Designing an antibody against a cyanobacterial AIG2-like protein

The target is a gamma-glutamylcyclotransferase AIG2-like domain-containing protein from Pseudanabaena sp. FACHB-2040, and the sequence used may be just one domain of it.

Target sequence: MFQSTDSGAQPPTVFAELSPHREKAHIVVYGSLIACDRIIKNLYILHFAEPNDWTDPLPTGRPNEWMRMLTKHLLIE

The site combines strands, loops and helical residues, with both hydrophobic and charged side chains. The binder is an antibody Fv, made of heavy and light variable domains.

Starting antibody: VH: QVQLVESGGGVVQPGRSLRLSCAASGFDFEDYLMHWVRQAPGKGLEWVAVIPDVVGVIYYTDSVKGRFTISRDNSKNTLYLQMNTLRAEDTAVYYCARGLPRGRSGFSQSMGVWGKGTTVTVSS VL: DIQMTQSPSSLSASVGDRVTITCRASQSVYNLLNWYQQKPGKAPKLLIYAADKLQSGVPSRFSGSGSGTDFTLTISSLQPEDFATYYCQQLASTSRTFGGGTKVEIK

Structure prediction before any mutation:
């Protein structure tokens, strides 16, 4: 025997999630300078991001390894 | 107006600790790499530490590893440098510096905005 | 660990002179090199980033050149306000080393 109970004064958070909001996502490429550059150019060709939206190459401390990061702002509807 | 203001410098004996603060205003603090740079009296610039905005690794110059800790509180727009086990050679003006914006504006590691510095003197 | 050798350590020049300052890295730093200006009692100011890119608000008489291990900062026509110390910095390793500085004095 189960009982359905509505003991809360407030509706579930599902209704609050109906409005648009913004979130950040971070995309990191690790690789050689050339490999990072190639991925960034390919993502530009695919209309994903501008090459200049990525960080400059940042050294990771490992030989011939760099990181570049993109921050994407997403409208969640 | 973009601004960085350091505080917490002073005169201390060797082996003691200090905590430097850098209050940031006029920009979205959480989106920038932040640095500490120091300059001993009559000497050149020495990079001390960097803390990334989100992703990446904190790095220190070798002479401060294990003694200094860089940190940030994005809710207070404040960068910190905890300096433990201070030595005479840590005597310097300490600058807080912000990287450049990503993308067309420049290199994110390049230090385009600087505070006026705070002086740390370590003497017996 | 990348060492940066900056020369000369100081120089004197007249207003209007062309001034060159060099920076040499112990190994390739690619184009990951900055130039800074520092006036007495003031914080440093970024002049050049990525070896040859002029920072916003910096006069066009400043220019940078070079790649790999050898870099040059040039002031095409020295002005009285250019009396300062100049530093290079490599960004190709986690140590982010500065050069020793070049003090420019106006005669």

Numbering runs sequentially along each chain, without a standard antibody scheme. All structures and outcomes here are computed predictions, and real binding may differ. Each design is built on and compared with the reference, the best design so far, which at first is the starting antibody.

Design 1. Light Leu32Phe changes a CDR-L1 residue that rests against target Trp66. The mutation is predicted to be harmless, with no clear gain, and the reference stays. The phenylalanine keeps that contact and also reaches target Leu33 and Pro57. This hydrophobic patch seems to have room for a ring, though the wider contact brings no evident benefit.

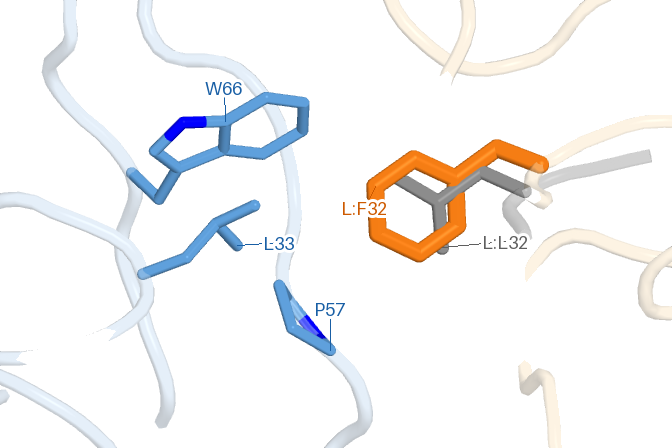
Light Leu32Phe beside target Leu33, Pro57 and Trp66, with the old side chain in gray, the new one in orange and target residues in blue. In every panel, a dashed line is a polar contact in that particular model; the discussion ignores those that don't recur across predictions.

Design 2. Light Tyr30Trp enlarges a CDR-L1 ring that lies against target Leu33 and Trp66. This is expected to hurt. The model cannot place the antibody with confidence, so the new contacts are unknown. The bulkier indole may fit poorly where the tyrosine sits.

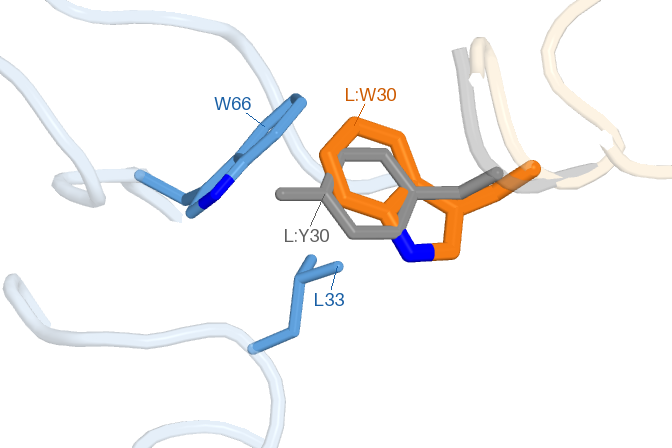
Light Tyr30Trp with target Leu33 and Trp66.

Design 3. The mutations are heavy Glu30Arg + Gly56Trp + Tyr59Leu + Gly103Asp. Glu30 forms a salt bridge with target Lys24, and Gly56 grazes target Met67. Tyr59 and the backbone of Gly103 hydrogen-bond to the target backbone at Thr60 and Asn52, respectively. By the model, this design is less likely to bind. No reliable pose emerges. A positive charge facing a lysine, a lost hydroxyl and side chains added to glycines are all possible causes.

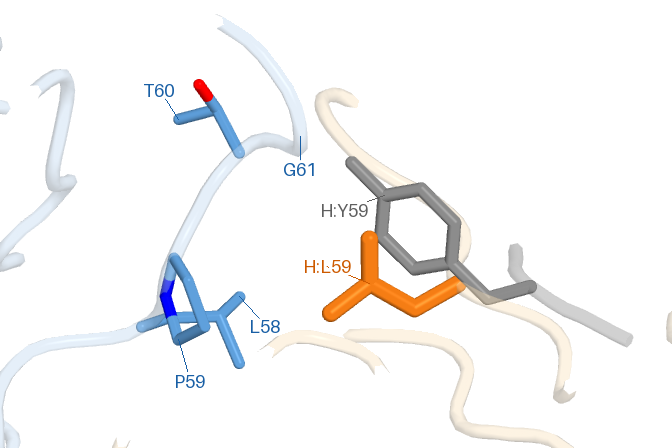
Heavy Tyr59Leu with target Leu58, Pro59, Thr60 and Gly61.

Design 4. Heavy Arg102Tyr + Gly103Leu + Ser108Pro comes with light Ser93Leu. In CDR-H3, Arg102 and Ser108 touch target Thr55, Gly103 bonds to the backbone of target Asn52, and Ser108 hydrogen-bonds to target Asp56 through both side chain and backbone. Light Ser93 brushes target Pro59. The set is predicted to be very harmful, and the pose becomes uncertain. Proline has neither a hydroxyl nor a backbone NH to offer the aspartate, which could contribute.

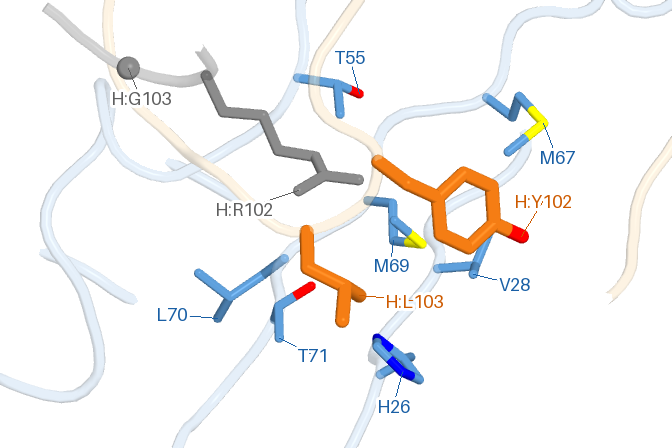
Heavy Arg102Tyr + Gly103Leu, laid onto the reference pose, near target Thr55, Met67, Met69 and Thr71.

Design 5. Heavy Asp31Ala + Leu33Ile is combined with light Tyr30Phe + Leu91Phe. Heavy Asp31 pairs with target Lys24, and heavy Leu33 just reaches target Leu58. Light Tyr30 lies on target Leu33 and Trp66, while light Leu91 skims target Pro59 and Trp66. Together they are expected to hurt badly. Without a dependable pose, the loss of the salt bridge is only one candidate explanation.

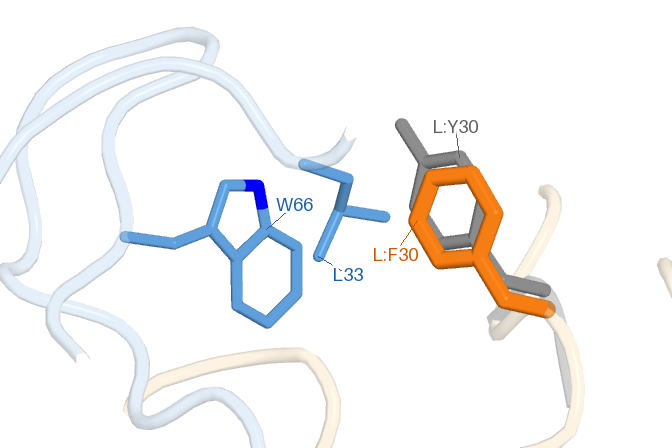
Light Tyr30Phe with target Leu33 and Trp66.

Design 6. Light Tyr30Met puts a flexible chain in place of the ring that meets target Leu33 and Trp66. The model makes this antibody less likely to bind and gives it no settled position. Since tryptophan also fares worse, hydrophobicity alone seems insufficient here, and the tyrosine's shape or hydroxyl may matter.

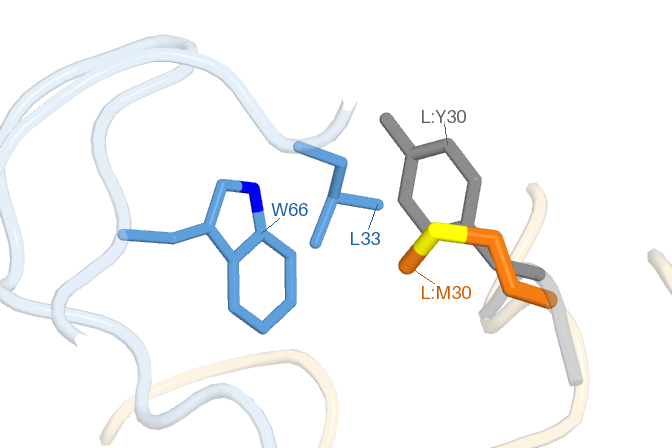
Light Tyr30Met with target Leu33 and Trp66.

Design 7. This design carries heavy Tyr59Met + Phe107Ser and light Tyr30Phe + Ser93Val. Heavy Tyr59 bonds to the backbone of target Thr60, and light Tyr30 contacts target Leu33 and Trp66. Heavy Phe107 and light Ser93 make glancing contact with target Asp56 and Pro59, respectively. The combination is predicted to be harmful. Its contacts cannot be read reliably. Both tyrosine hydroxyls disappear, as does a CDR-H3 ring, and these effects cannot be separated.

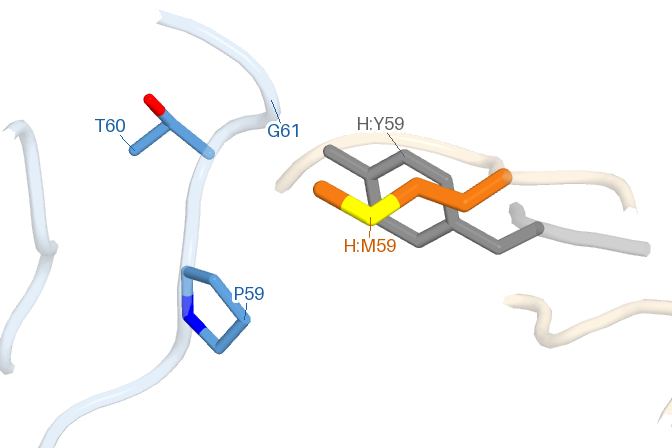
Heavy Tyr59Met with target Pro59, Thr60 and Gly61.

Design 8. Heavy Glu30Thr + Leu33Ile + Phe107Ile + Ser108Pro alters CDR-H1 and CDR-H3. Glu30 pairs with target Lys24, Leu33 grazes target Leu58, and Phe107 grazes target Asp56. Ser108 touches target Thr55 and bonds to Asp56. By the model, binding is far less likely, and no trustworthy pose is found. As in design 4, proline removes the serine's hydrogen-bond donors, but here an acidic partner of the lysine goes too.

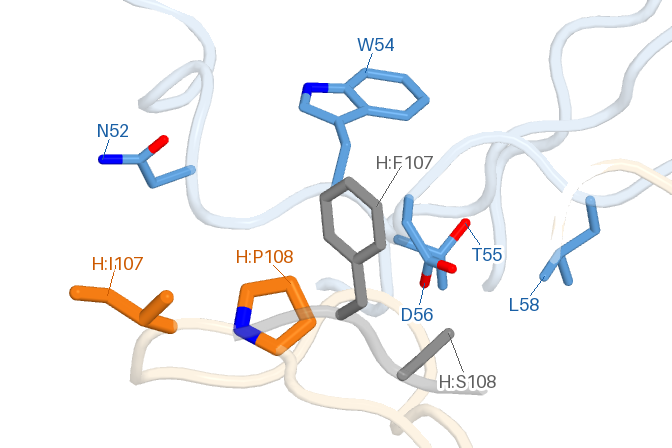
Heavy Ser108Pro + Phe107Ile, laid onto the reference pose, with target Asn52, Trp54, Thr55, Asp56 and Leu58.

Design 9. Heavy Ser108Ala removes just the hydroxyl from the serine that sits against target Thr55 and hydrogen-bonds to target Asp56. This is expected to hurt greatly. The model no longer settles on a pose. Alanine keeps the backbone NH and adds no bulk, so the side-chain bond to the aspartate is probably what matters. That loss could also account for much of the harm in designs 4 and 8.

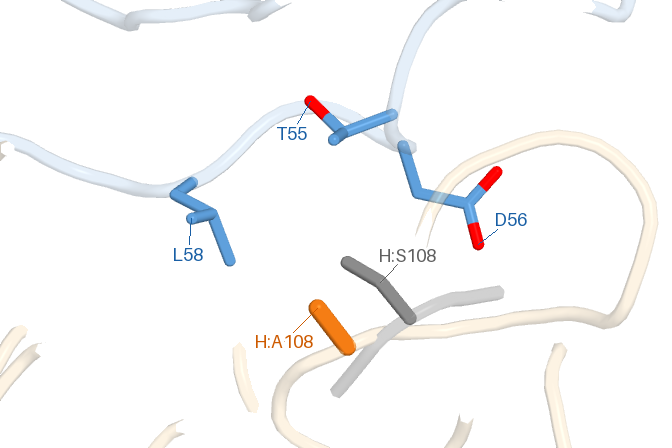
Heavy Ser108Ala with target Thr55, Asp56 and Leu58.

Design 10. In heavy Asp31Trp + Gly56Leu + Ser108Met + Gln109Ile, all the new side chains are hydrophobic. In the reference, Asp31 pairs with target Lys24, Gly56 brushes target Met67, Ser108 engages target Thr55 and Asp56, and Gln109 leans on target Leu58. The design is predicted to be strongly harmful, with its placement left in doubt. Losing the serine hydroxyl may be enough, though the other mutations could add to the cost.

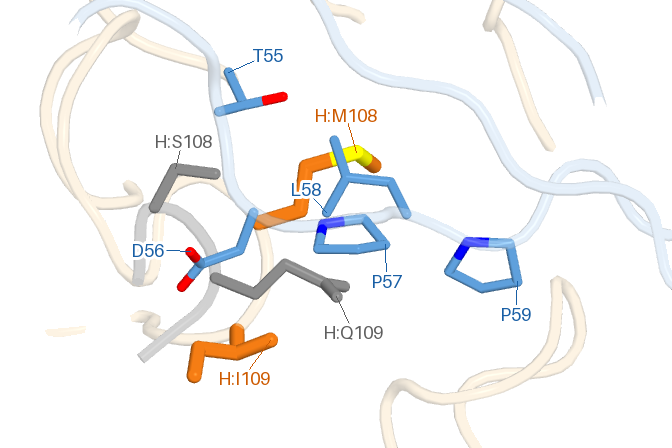
Heavy Gln109Ile + Ser108Met with target Thr55, Asp56, Pro57, Leu58 and Pro59.

Design 11. Heavy Asp53Glu + Val55Ile + Phe107Tyr joins light Leu91Tyr. Heavy Val55 sits against target Val28 and Met69. The others touch only lightly: heavy Asp53 at target Met69, heavy Phe107 at target Asp56, and light Leu91 at target Pro59 and Trp66. These mutations are expected to hurt. There is no firm pose to explain why. Every side chain grows, so crowding is one possibility.

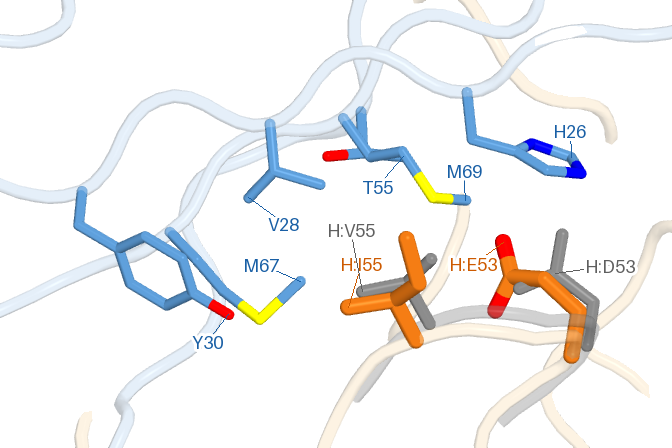
Heavy Val55Ile + Asp53Glu near target His26, Val28, Met67 and Met69.

Design 12. Heavy Pro52Met replaces a CDR-H2 proline that has no consistent contact with the target. By the model, this design is far more likely to bind, and it becomes the reference. The methionine lies against target Met69. Heavy Val57 now meets target Met67, and heavy Arg102 gains contact and a hydrogen bond with target Asn52, while heavy Ser108 gives up its backbone bond to target Asp56. The long nonpolar side chain probably fills space beside the target strand, and removing proline may also let the loop settle differently.

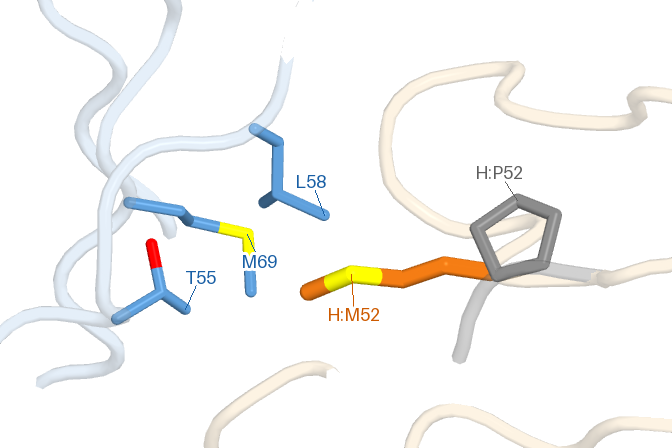
Heavy Pro52Met with target Thr55, Leu58 and Met69.

Design 13. Heavy Glu30Gln + Val54Gln is paired with light Tyr30Phe + Ser93Ile. Heavy Glu30 bridges to target Lys24, and heavy Val54 touches target His26. Light Tyr30 rests on target Leu33 and Trp66, and light Ser93 skims target Pro59. The set is predicted to be very harmful, and confidence in the pose is lost. Neutralizing the glutamate may contribute. Light Tyr30Phe again appears only with other mutations, so its own effect remains unknown.

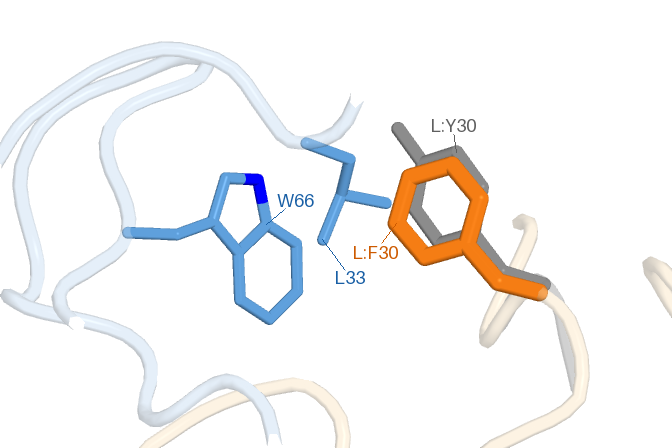
Light Tyr30Phe, laid onto the reference pose, with target Leu33 and Trp66.

Design 14. The mutations are heavy Val57Ile + Ser110Ala and light Leu32Phe + Ser95Asn. Heavy Val57 contacts target Met67, heavy Ser110 grazes target Asp56, and light Leu32 contacts target Trp66. Light Ser95 has no lasting partner. The combination is expected to help, and all of it is carried into the new reference. Heavy Ile57 adds target Leu58 to its contacts, and light Phe32 adds target Leu33 and Pro57, while heavy Ala110 and light Asn95 make no regular contact. Heavy Arg102, heavy Phe107 and light Thr94 lose their contacts with target Thr55, Met69 and Pro59, respectively. Broader hydrophobic packing may explain the gain, but no mutation can take the credit, and light Leu32Phe alone is neutral in design 1.

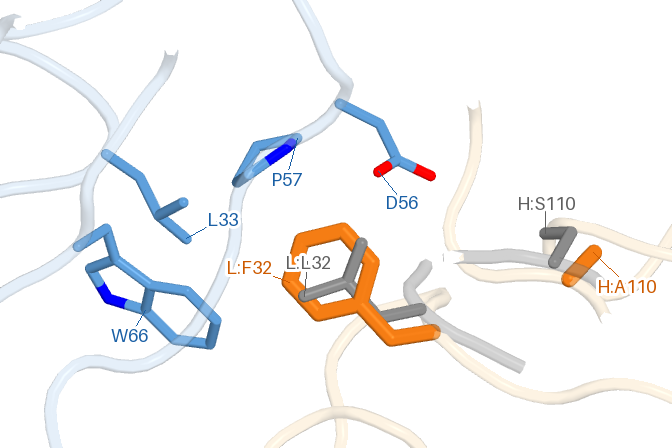
Light Leu32Phe and heavy Ser110Ala with target Leu33, Asp56, Pro57 and Trp66.

Design 15. Heavy Arg102Tyr replaces an arginine that touches and hydrogen-bonds to target Asn52, bonds to the backbone of target Trp54, and lies near the like charge of target Arg68. The mutation is predicted to be harmful. The tyrosine rests on target Met69 instead. Heavy Ser105 also loses its hold on target Thr71, and heavy Gly106 its backbone bond with target Asp53. The arginine's hydrogen bonds apparently help position CDR-H3 and outweigh any repulsion.

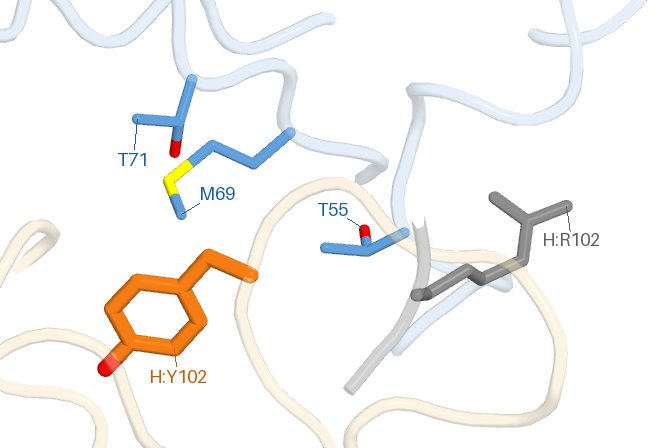
Heavy Arg102Tyr, with the reference antibody laid onto the new pose, beside target Thr55, Met69 and Thr71.

Design 16. Heavy Met52Gly accompanies light Phe32Leu + Asn95Thr + Arg96Pro. Heavy Met52 lies on target Met69, and light Phe32 spans target Leu33, Pro57 and Trp66. Light Asn95 has no regular partner, and light Arg96 brushes target Pro59. By the model, the result is less likely to bind. Light Leu32 retains only target Trp66, and the other new residues make no stable contact. Heavy Val54 picks up target Met69 and heavy Arg102 target Asp56, but heavy Arg104 loses a salt bridge to target Asp53. The decline fits a role for the methionine side chain without isolating it.

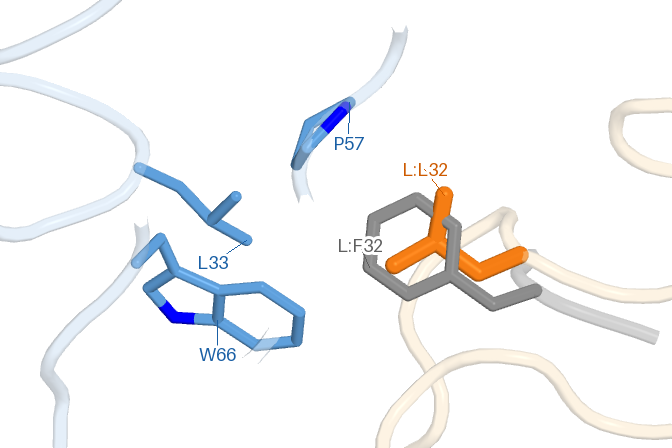
Light Phe32Leu with target Leu33, Pro57 and Trp66.

Design 17. Heavy Val54Tyr enlarges the CDR-H2 residue that touches target His26. This is expected to hurt. The tyrosine keeps that contact and adds target Met69, but heavy Arg102 loses its interactions with target Asn52 and Trp54. The ring may shift the fit enough to disturb CDR-H3, trading hydrogen bonds for local packing.

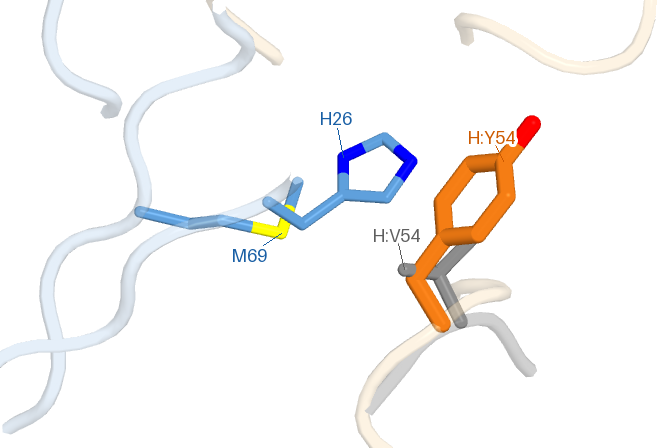
Heavy Val54Tyr with target His26 and Met69.

The best design overall is design 14, which carries heavy Pro52Met + Val57Ile + Ser110Ala and light Leu32Phe + Ser95Asn. By the model it is far more likely to bind than the starting antibody, although its predicted interface is only moderately confident.

Final antibody: VH: QVQLVESGGGVVQPGRSLRLSCAASGFDFEDYLMHWVRQAPGKGLEWVAVIMDVVGIIYYTDSVKGRFTISRDNSKNTLYLQMNTLRAEDTAVYYCARGLPRGRSGFSQAMGVWGKGTTVTVSS VL: DIQMTQSPSSLSASVGDRVTITCRASQSVYNFLNWYQQKPGKAPKLLIYAADKLQSGVPSRFSGSGSGTDFTLTISSLQPEDFATYYCQQLASTNRTFGGGTKVEIK

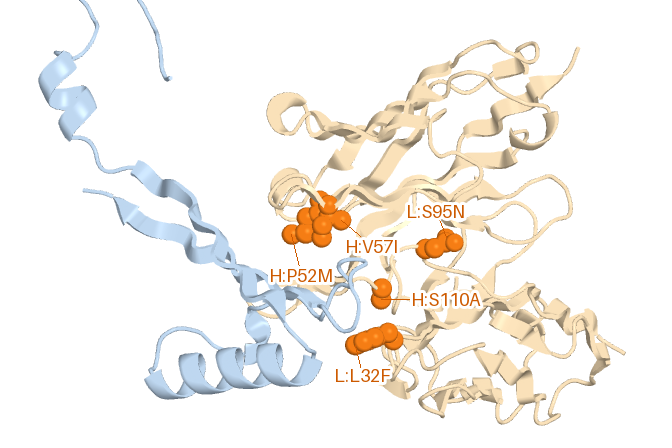
The final complex, with the target in pale blue, the antibody in pale orange and side chains that differ from the start as orange spheres.

For this target, the predictions favor a polar CDR-H3 flanked by hydrophobic contacts. Heavy position 108 prefers serine, whose hydroxyl bonds to target Asp56, and heavy position 102 prefers arginine, which bonds to target Asn52 and Trp54. The residues between them follow the same target segment, largely through hydrogen bonds involving backbone atoms, with a salt bridge from heavy Arg104 to target Asp53.

On the hydrophobic side, the clearest predicted gain is methionine at heavy position 52, against target Met69. Tyrosine is favored at light position 30, against target Leu33 and Trp66, and either leucine or phenylalanine suits light position 32. Isoleucine at heavy position 57 fits against target Leu58 and Met67, though it is never tested alone. Acidic heavy Asp28, Glu30 and Asp31 face target Lys24 and seem worth keeping, but their individual value is also untested.

The predictions argue against removing the heavy Ser108 hydroxyl, putting tryptophan or methionine at light position 30, and putting tyrosine at heavy position 54 or 102. Added packing appears not to pay when it costs CDR-H3 its side-chain hydrogen bonds.